# Nanobody mutations at the surface of a Sphingobium DUF192 protein

A surface that mixes aliphatic side chains, charged groups and exposed backbone poses a chemical problem: a binder must cover the nonpolar parts without stripping water from polar groups that it cannot pair with. The site examined here, on a DUF192 domain-containing protein from an unclassified Sphingobium, presented such a mixture across a helix, strands and adjoining loops. All structures were predicted, and every binding outcome was inferred from them rather than measured.

Target sequence: MEVALTERQQEQGLMFRKSLAPEGGMLFPMDPPRTASFWMKNTLIPLDMLFIHTDGSIAFLKANAAPYSREPVSAGIPVAAVLELRGGRAAELGIGEGDHVQWGDCTASAPASPLNFCPG

Starting nanobody (VHH): QVQLQESGGGLVQPGGSLRLSCAASGFIDSSHGFRWYRQAPGEEREFVAFIYSAVGILNYADSVKGRFTISRDNGKNTLYLQMNSLKPEDTAVYFCVAIRSPTNQSWGQGTQVTVSS

The two are predicted to dock like this:
Amino acid sequence: MEVALTERQQEQGLMFRKSLAPEGGMLFPMDPPRTASFWMKNTLIPLDMLFIHTDGSIAFLKANAAPYSREPVSAGIPVAAVLELRGGRAAELGIGEGDHVQWGDCTASAPASPLNFCPG
Amino acid sequence: QVQLQESGGGLVQPGGSLRLSCAASGFIDSSHGFRWYRQAPGEEREFVAFIYSAVGILNYADSVKGRFTISRDNGKNTLYLQMNSLKPEDTAVYFCVAIRSPTNQSWGQGTQVTVSS
């Protein structure tokens, strides 16, 4: 899974990708949390967009966002991150709103890092 | 083909704890999600917990939230279910399941957990 940390990486996103592996995707962390608005401009494949609340829960899931769509997608609230998966992947695994997300090293001994998201 | 073997079941008193293990072998990769299900005699199988480590997603049935913890040891291809504050209602055969897609699922044989005085 890829992580878009810089503004340039987040603007590029998954644009122009012709495919994703089943385990593939892109995480868009937001520090500080903000109301994020995403679209499918220049995006060739369908994507699932998972908007992640600061408590780690999936607050909003847009399934199978259409390729090339310029319709903005937002949870309408500040989020800690957005996770993009291959379109339909959430349904394949039974992932939905209310599920919890964490990433990086979430052990109690782990050093602080901007690459870790360990809510609750 | 994925093969799964559960262990760690047994008899425990109410309020006690058990840790279930699920050893996975075969063609396992990061595209697999893992679930625990349980089934009491005469009942349908019930979802317990889910982990998808590729992106760090977790979920629990409401009846076990705060008491059960699913985890995975990537180095050993082993899935765990830590069960605390056990109740008689938790008595069941517990199954682990590897899921790659709706049509690509592999089930273990199950391990019995009995919570009784």

Residues were numbered sequentially along each chain, not by an antibody scheme. Target residues are labelled as such, and all others belong to the nanobody. Each mutant was made from and compared with the baseline, the best design up to that point.

## CDR1 and the CDR2 strand pairing

The mutation G33->W replaced a CDR1 glycine that only grazed target L93. The mutant was a far poorer predicted binder than the starting design. It could not be placed reliably on the target, possibly because there was no room for an indole where there had been no side chain.

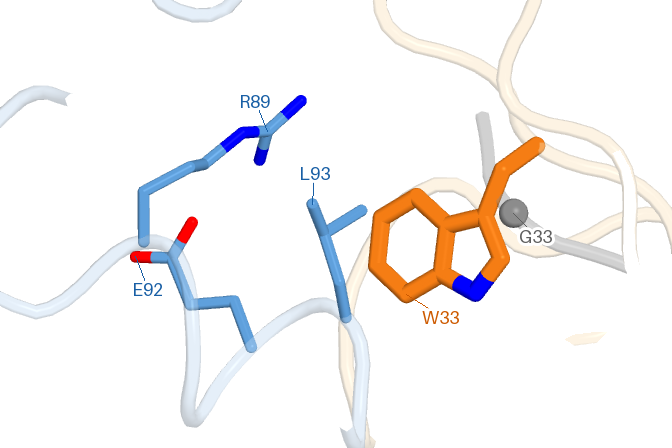
G33->W beside target R89, E92 and L93, with the old side chain in gray, the new one in orange and target residues in blue. Here and below, any dashes link polar atoms that lie close in one sampled model; the text follows the consensus of the predictions, so the two can differ.

In CDR2, L58->W changed a leucine that made a backbone-to-backbone hydrogen bond with target H100 and rested against target Q102. This gave a better predicted binder, which became the baseline. W58 kept the hydrogen bond but packed against target H100 itself, and A54 gained contact with target E23. Laying a broad ring against the histidine may have reinforced the backbone pairing.

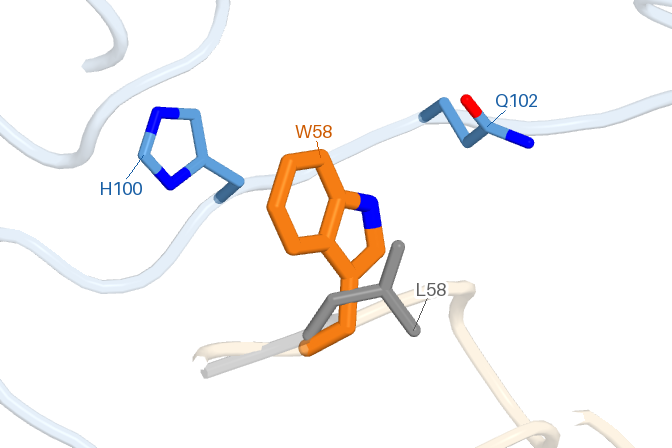
L58->W with target H100 and Q102.

W58->L took that ring away from target H100, while S101->N altered a CDR3 serine at the fringe of target E92. Together they made a poorer predicted binder. L58 returned to target Q102, and N101 hardly reached target E92. Loss of the tryptophan was the likelier cause, given the preceding result.

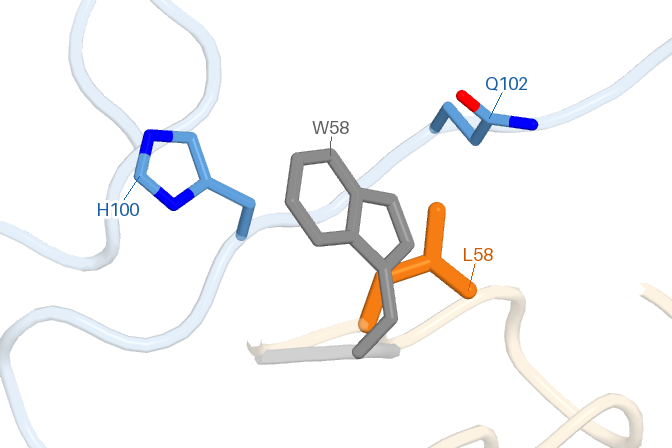
W58->L with target H100 and Q102.

The pair I57->W and W58->T replaced an isoleucine lying against target I95 and the tryptophan at target H100. The result was a far poorer predicted binder, for which no dependable binding mode emerged. Crowding at position 57, lost packing at position 58, or both could have been responsible.

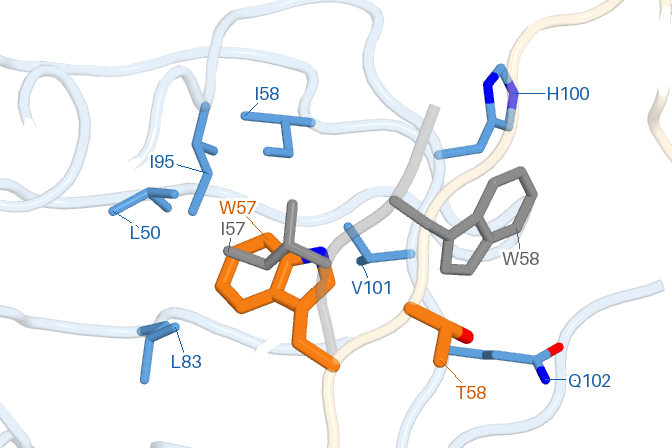
I57->W and W58->T near target L83, I95, H100 and Q102.

S101->N was then made alone, again changing the serine that skimmed target E92. It was neither a better nor a poorer predicted binder, and serine was retained. N101 packed against target E92 to no evident benefit, which supported W58->L as the source of the loss when the two were combined.

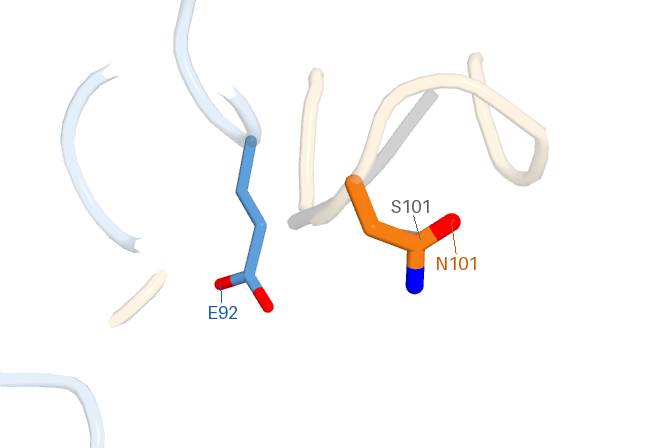
S101->N beside target E92.

## The nonpolar patch and its polar border

Y52->K and V55->D introduced two charges into CDR2. Y52 had covered target L93 and I95 and hydrogen-bonded to the backbone of target P22, while V55 had touched target M1 and L83. The double mutant was a much poorer predicted binder and had no convincing position on the target. Burying charge against nonpolar side chains was a plausible cost, although the two mutations were not separated.

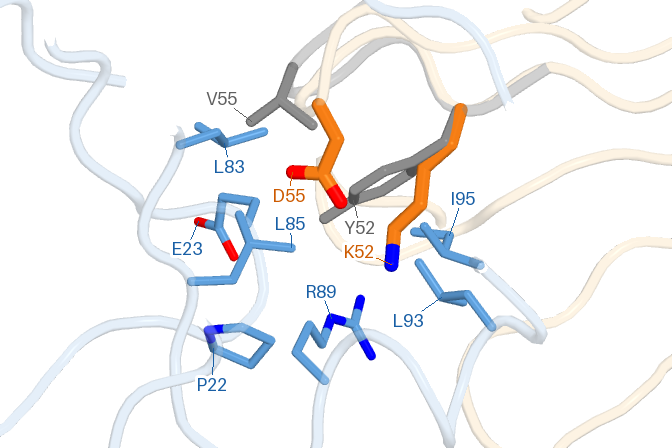
Y52->K and V55->D, laid onto the earlier design's pose, near target P22, L83, L93 and I95.

S31->D changed a CDR1 serine whose backbone hydrogen-bonded to target R89. A poorer predicted binder resulted. D31 preserved that bond, packed against target P22 and E23, and added a hydrogen bond to the backbone of the latter. However, it also brought two carboxylates close together, and repulsion from target E23 probably outweighed the added contacts.

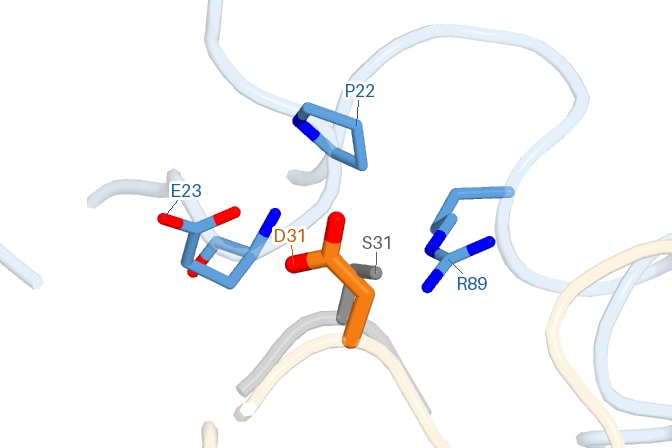
S31->D with target P22, E23 and R89.

G56->D added a side chain to a CDR2 glycine whose backbone paired with that of target Q102. This mutant was also a poorer predicted binder. The pairing survived and D56 leaned on target Q102, but S30 lost contact with target E23. Glycine permits backbone angles that other residues disfavor, so the aspartate may have strained the loop and shifted the fit.

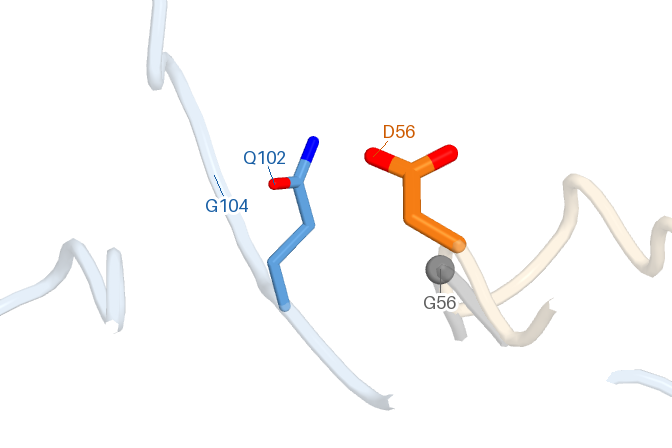
G56->D with target Q102 and G104.

## The target helix and the neighboring loop

In CDR3, I99->R and R100->Y were made together. I99 had packed against target L93, and the backbone of R100 had hydrogen-bonded to target R89. The mutant was a far better predicted binder, and both mutations joined W58 in the baseline.

R99 kept the contact with target L93 and added hydrogen bonds to the backbone of target A91 and E92. Y100 retained the backbone bond while packing against target P22 and R89, and S101 settled against target E92. Arginine suits the exposed carbonyls at the end of a helix, and tyrosine may have relieved repulsion near target R89, but neither mutation could be credited alone.

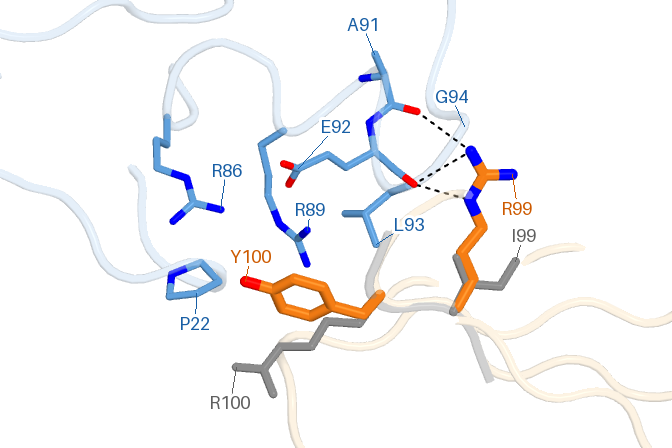
I99->R and R100->Y with target P22, R89, A91, E92 and L93.

G33->E placed a glutamate where glycine had made only glancing contact with target L93. Relative to the new baseline, it was a poorer predicted binder. E33 packed against target L93, but R99 lost both that contact and its bond to target A91, and R35 lost a bond to the backbone of target G94. As with tryptophan, a large side chain here seemed to compete for limited space.

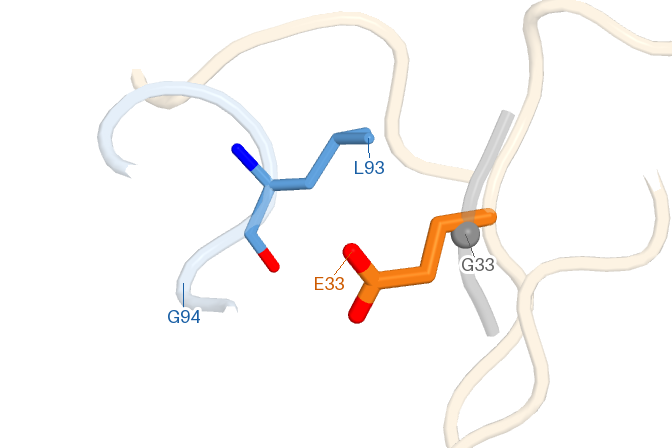
G33->E beside target L93 and G94.

Y52->L removed the aromatic ring that spanned target L93 and I95. The change produced a far poorer predicted binder. L52 reached only target L93. Although S31 gained contact with target E23, S30 and A54 lost theirs, and S101 no longer packed against target E92. Nonpolar character alone therefore appeared insufficient, and the reach and flat shape of the ring may have helped seat the surrounding loops.

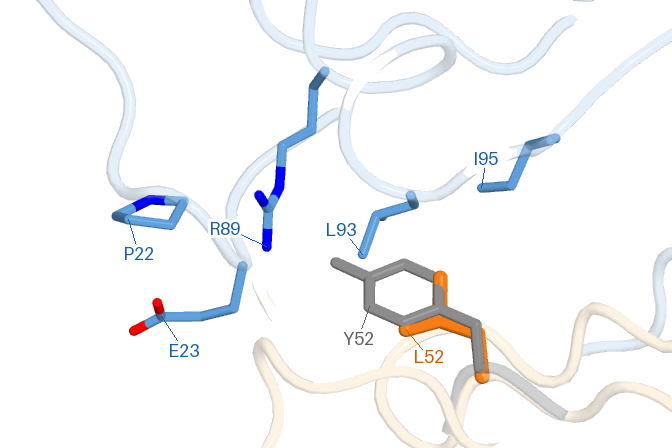
Y52->L near target E23, L93 and I95.

S30->G deleted a small CDR1 side chain that rested on target E23. The mutant was about as good a predicted binder as the baseline and was not carried forward. G30 scarcely met target E23, suggesting that this contact contributed little by itself.

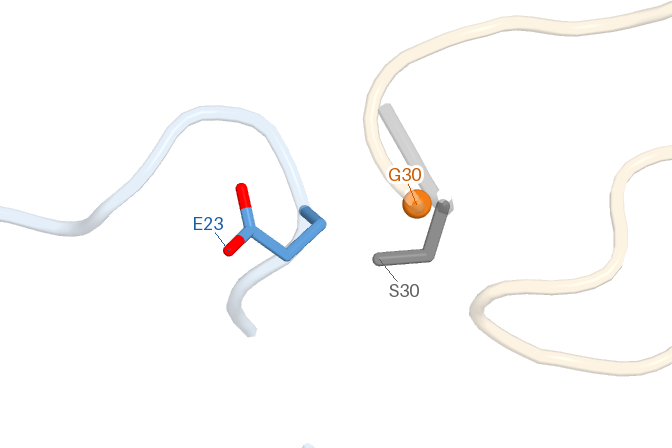
S30->G beside target E23.

## CDR2 packing and the CDR3 edge

V55->L lengthened the side chain that touched target M1 and L83. This was a better predicted binder, and L55 entered the baseline. The leucine packed against target M1 and L85, while I57 picked up target L83 and Y52 gave up target I95. The extra carbon probably let CDR2 fill the nonpolar patch more completely.

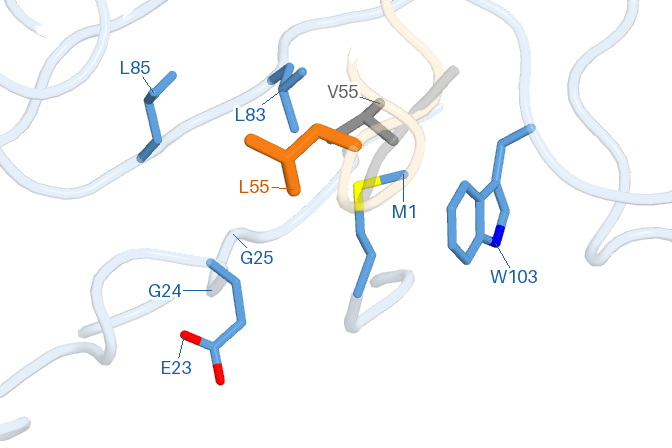
V55->L with target M1, L83 and L85.

F50->H replaced a CDR2 phenyl ring lying against target I95 and D99. It yielded a far poorer predicted binder. H50 still touched target I95 and formed a hydrogen bond to target D99, while I57 shifted from target L83 to target D99. R35 lost its bond to target G94, and A54 its contact with target E23. The new hydrogen bond apparently did not compensate for a smaller, more polar ring and the disturbed packing around it.

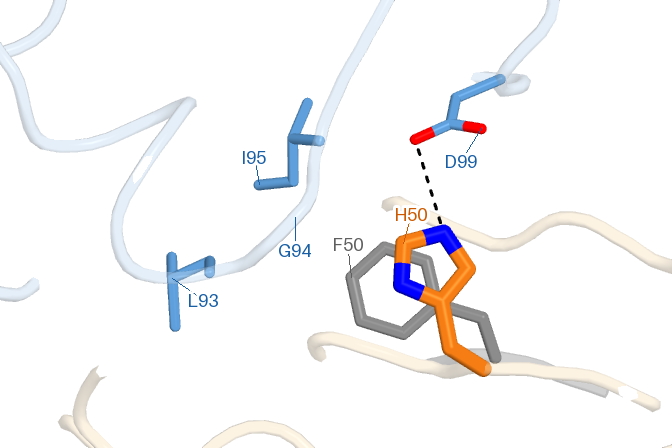
F50->H with target G94, I95 and D99.

P102->M exchanged a CDR3 proline that sat against target E92. Mutant and baseline were comparable predicted binders, so proline stayed. M102 made a backbone-to-backbone hydrogen bond with target E92, as could be allowed by the amide hydrogen that proline lacks. That bond may have roughly offset the lost packing.

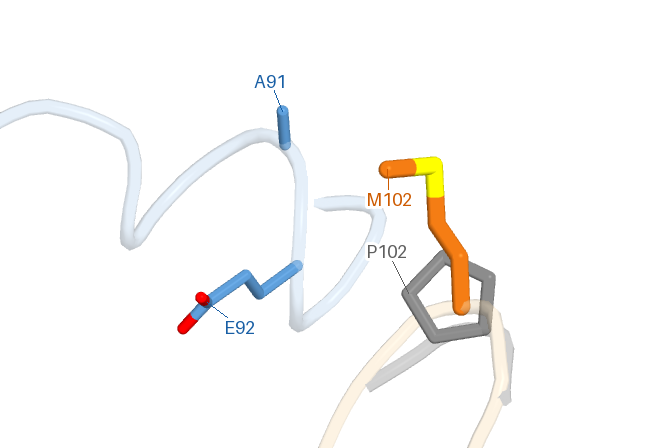
P102->M with target A91 and E92.

L55->V shortened the residue contacting target M1 and L85, and I57->L moved the branch point of the residue contacting target L83 and I95. The combination was a far poorer predicted binder. V55 returned to target M1 and L83, while L57 touched target I95 and V101. The loss exceeded the earlier gain from V55->L, suggesting that the shape of residue 57 also mattered.

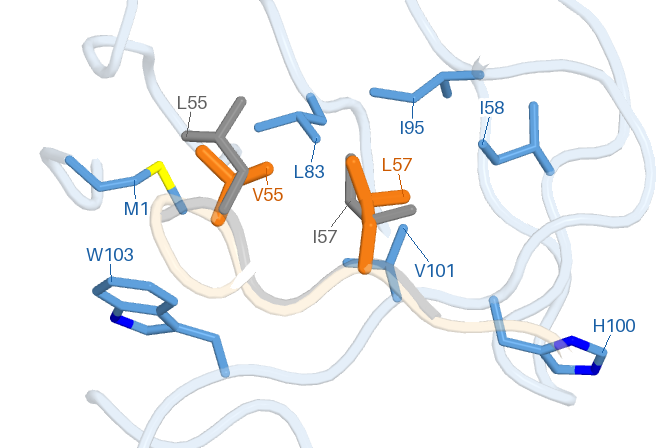
L55->V and I57->L near target M1, L83, I95 and V101.

I57->Y put an aromatic ring in place of the isoleucine seated on target L83 and I95. The mutant was a much poorer predicted binder, and no reliable complex was obtained. Together with the tryptophan and leucine mutants, this pointed to a close-fitting space suited to isoleucine.

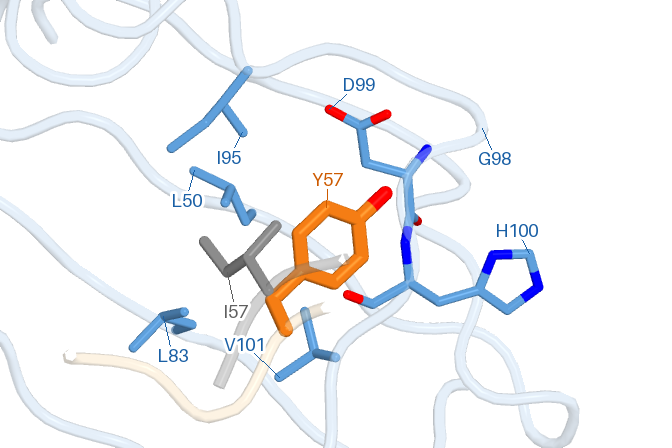
I57->Y, laid onto the earlier design's pose, near target L50, L83, I95 and V101.

F50->Y added a hydroxyl to the ring on target I95 and D99, and S101->T added a methyl to the serine on target E92. A far poorer predicted binder emerged. Both residues kept their contacts, and Y50 hydrogen-bonded to target D99, but A54, I57 and R99 lost contacts with target E23, L83 and A91, respectively. The resemblance to F50->H suggested that polarity at position 50 was unfavorable, although a contribution from T101 could not be excluded.

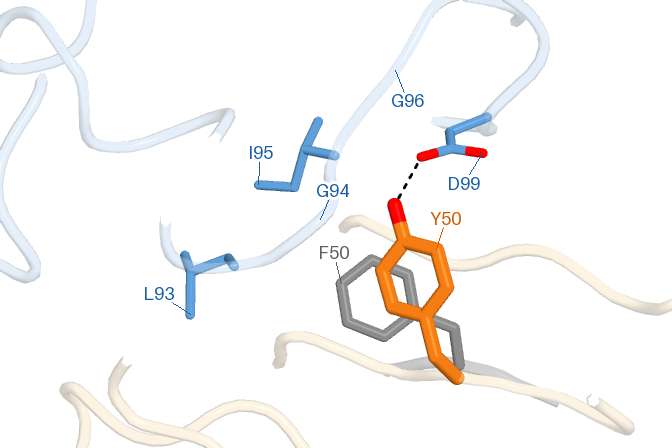
F50->Y with target L93, I95 and D99.

W58->L and Y100->R restored two starting residues, removing the rings that lay on target H100 and P22, respectively. This mutant was a far poorer predicted binder. Both backbone hydrogen bonds persisted, L58 moved to target Q102, and Y52 gained a bond to target R89. However, R100 did not pack against target P22, and S101 lost its packing on target E92. The loss was larger than that previously seen with W58->L, implying that Y100 had contributed in its own right.

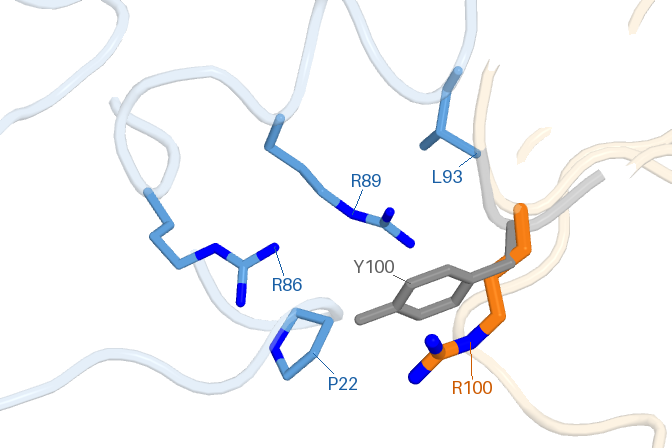
Y100->R with target P22, R86, R89 and L93.

## The interface as a whole

The best design carried V55->L, L58->W, I99->R and R100->Y. It was a far better predicted binder than the starting nanobody, and its interface was modelled with confidence.

Final sequence: QVQLQESGGGLVQPGGSLRLSCAASGFIDSSHGFRWYRQAPGEEREFVAFIYSALGIWNYADSVKGRFTISRDNGKNTLYLQMNSLKPEDTAVYFCVARYSPTNQSWGQGTQVTVSS

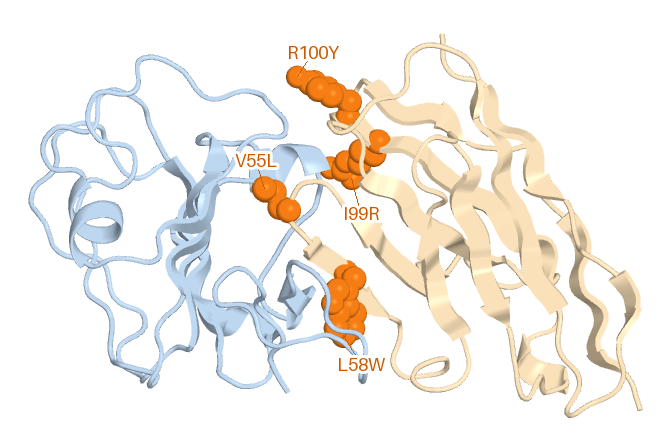
The final complex, with the target in pale blue, the nanobody in pale orange and side chains that differ from the start as orange spheres.

The predictions favored a CDR2 that covered target M1, L83, L85, L93 and I95 with closely fitted side chains: phenylalanine at 50, tyrosine at 52, leucine at 55 and isoleucine at 57. Along the target strand, they favored glycine at 56 and tryptophan at 58, whose backbones paired with target Q102 and H100. Near the helix, they favored arginine at 99 together with tyrosine at 100, with R99 and R35 bonding to the backbone from target A91 to G94 and Y100 covering target P22. Positions 30, 101 and 102 tolerated the single mutations tried.

The predictions disfavored large side chains at 33, aspartate at 31 or 56, paired charges at 52 and 55, aromatic bulk at 57 and more polar rings at 50. An added hydrogen bond did not make a better predicted binder when it came with nearby like charges or disturbed the neighboring packing.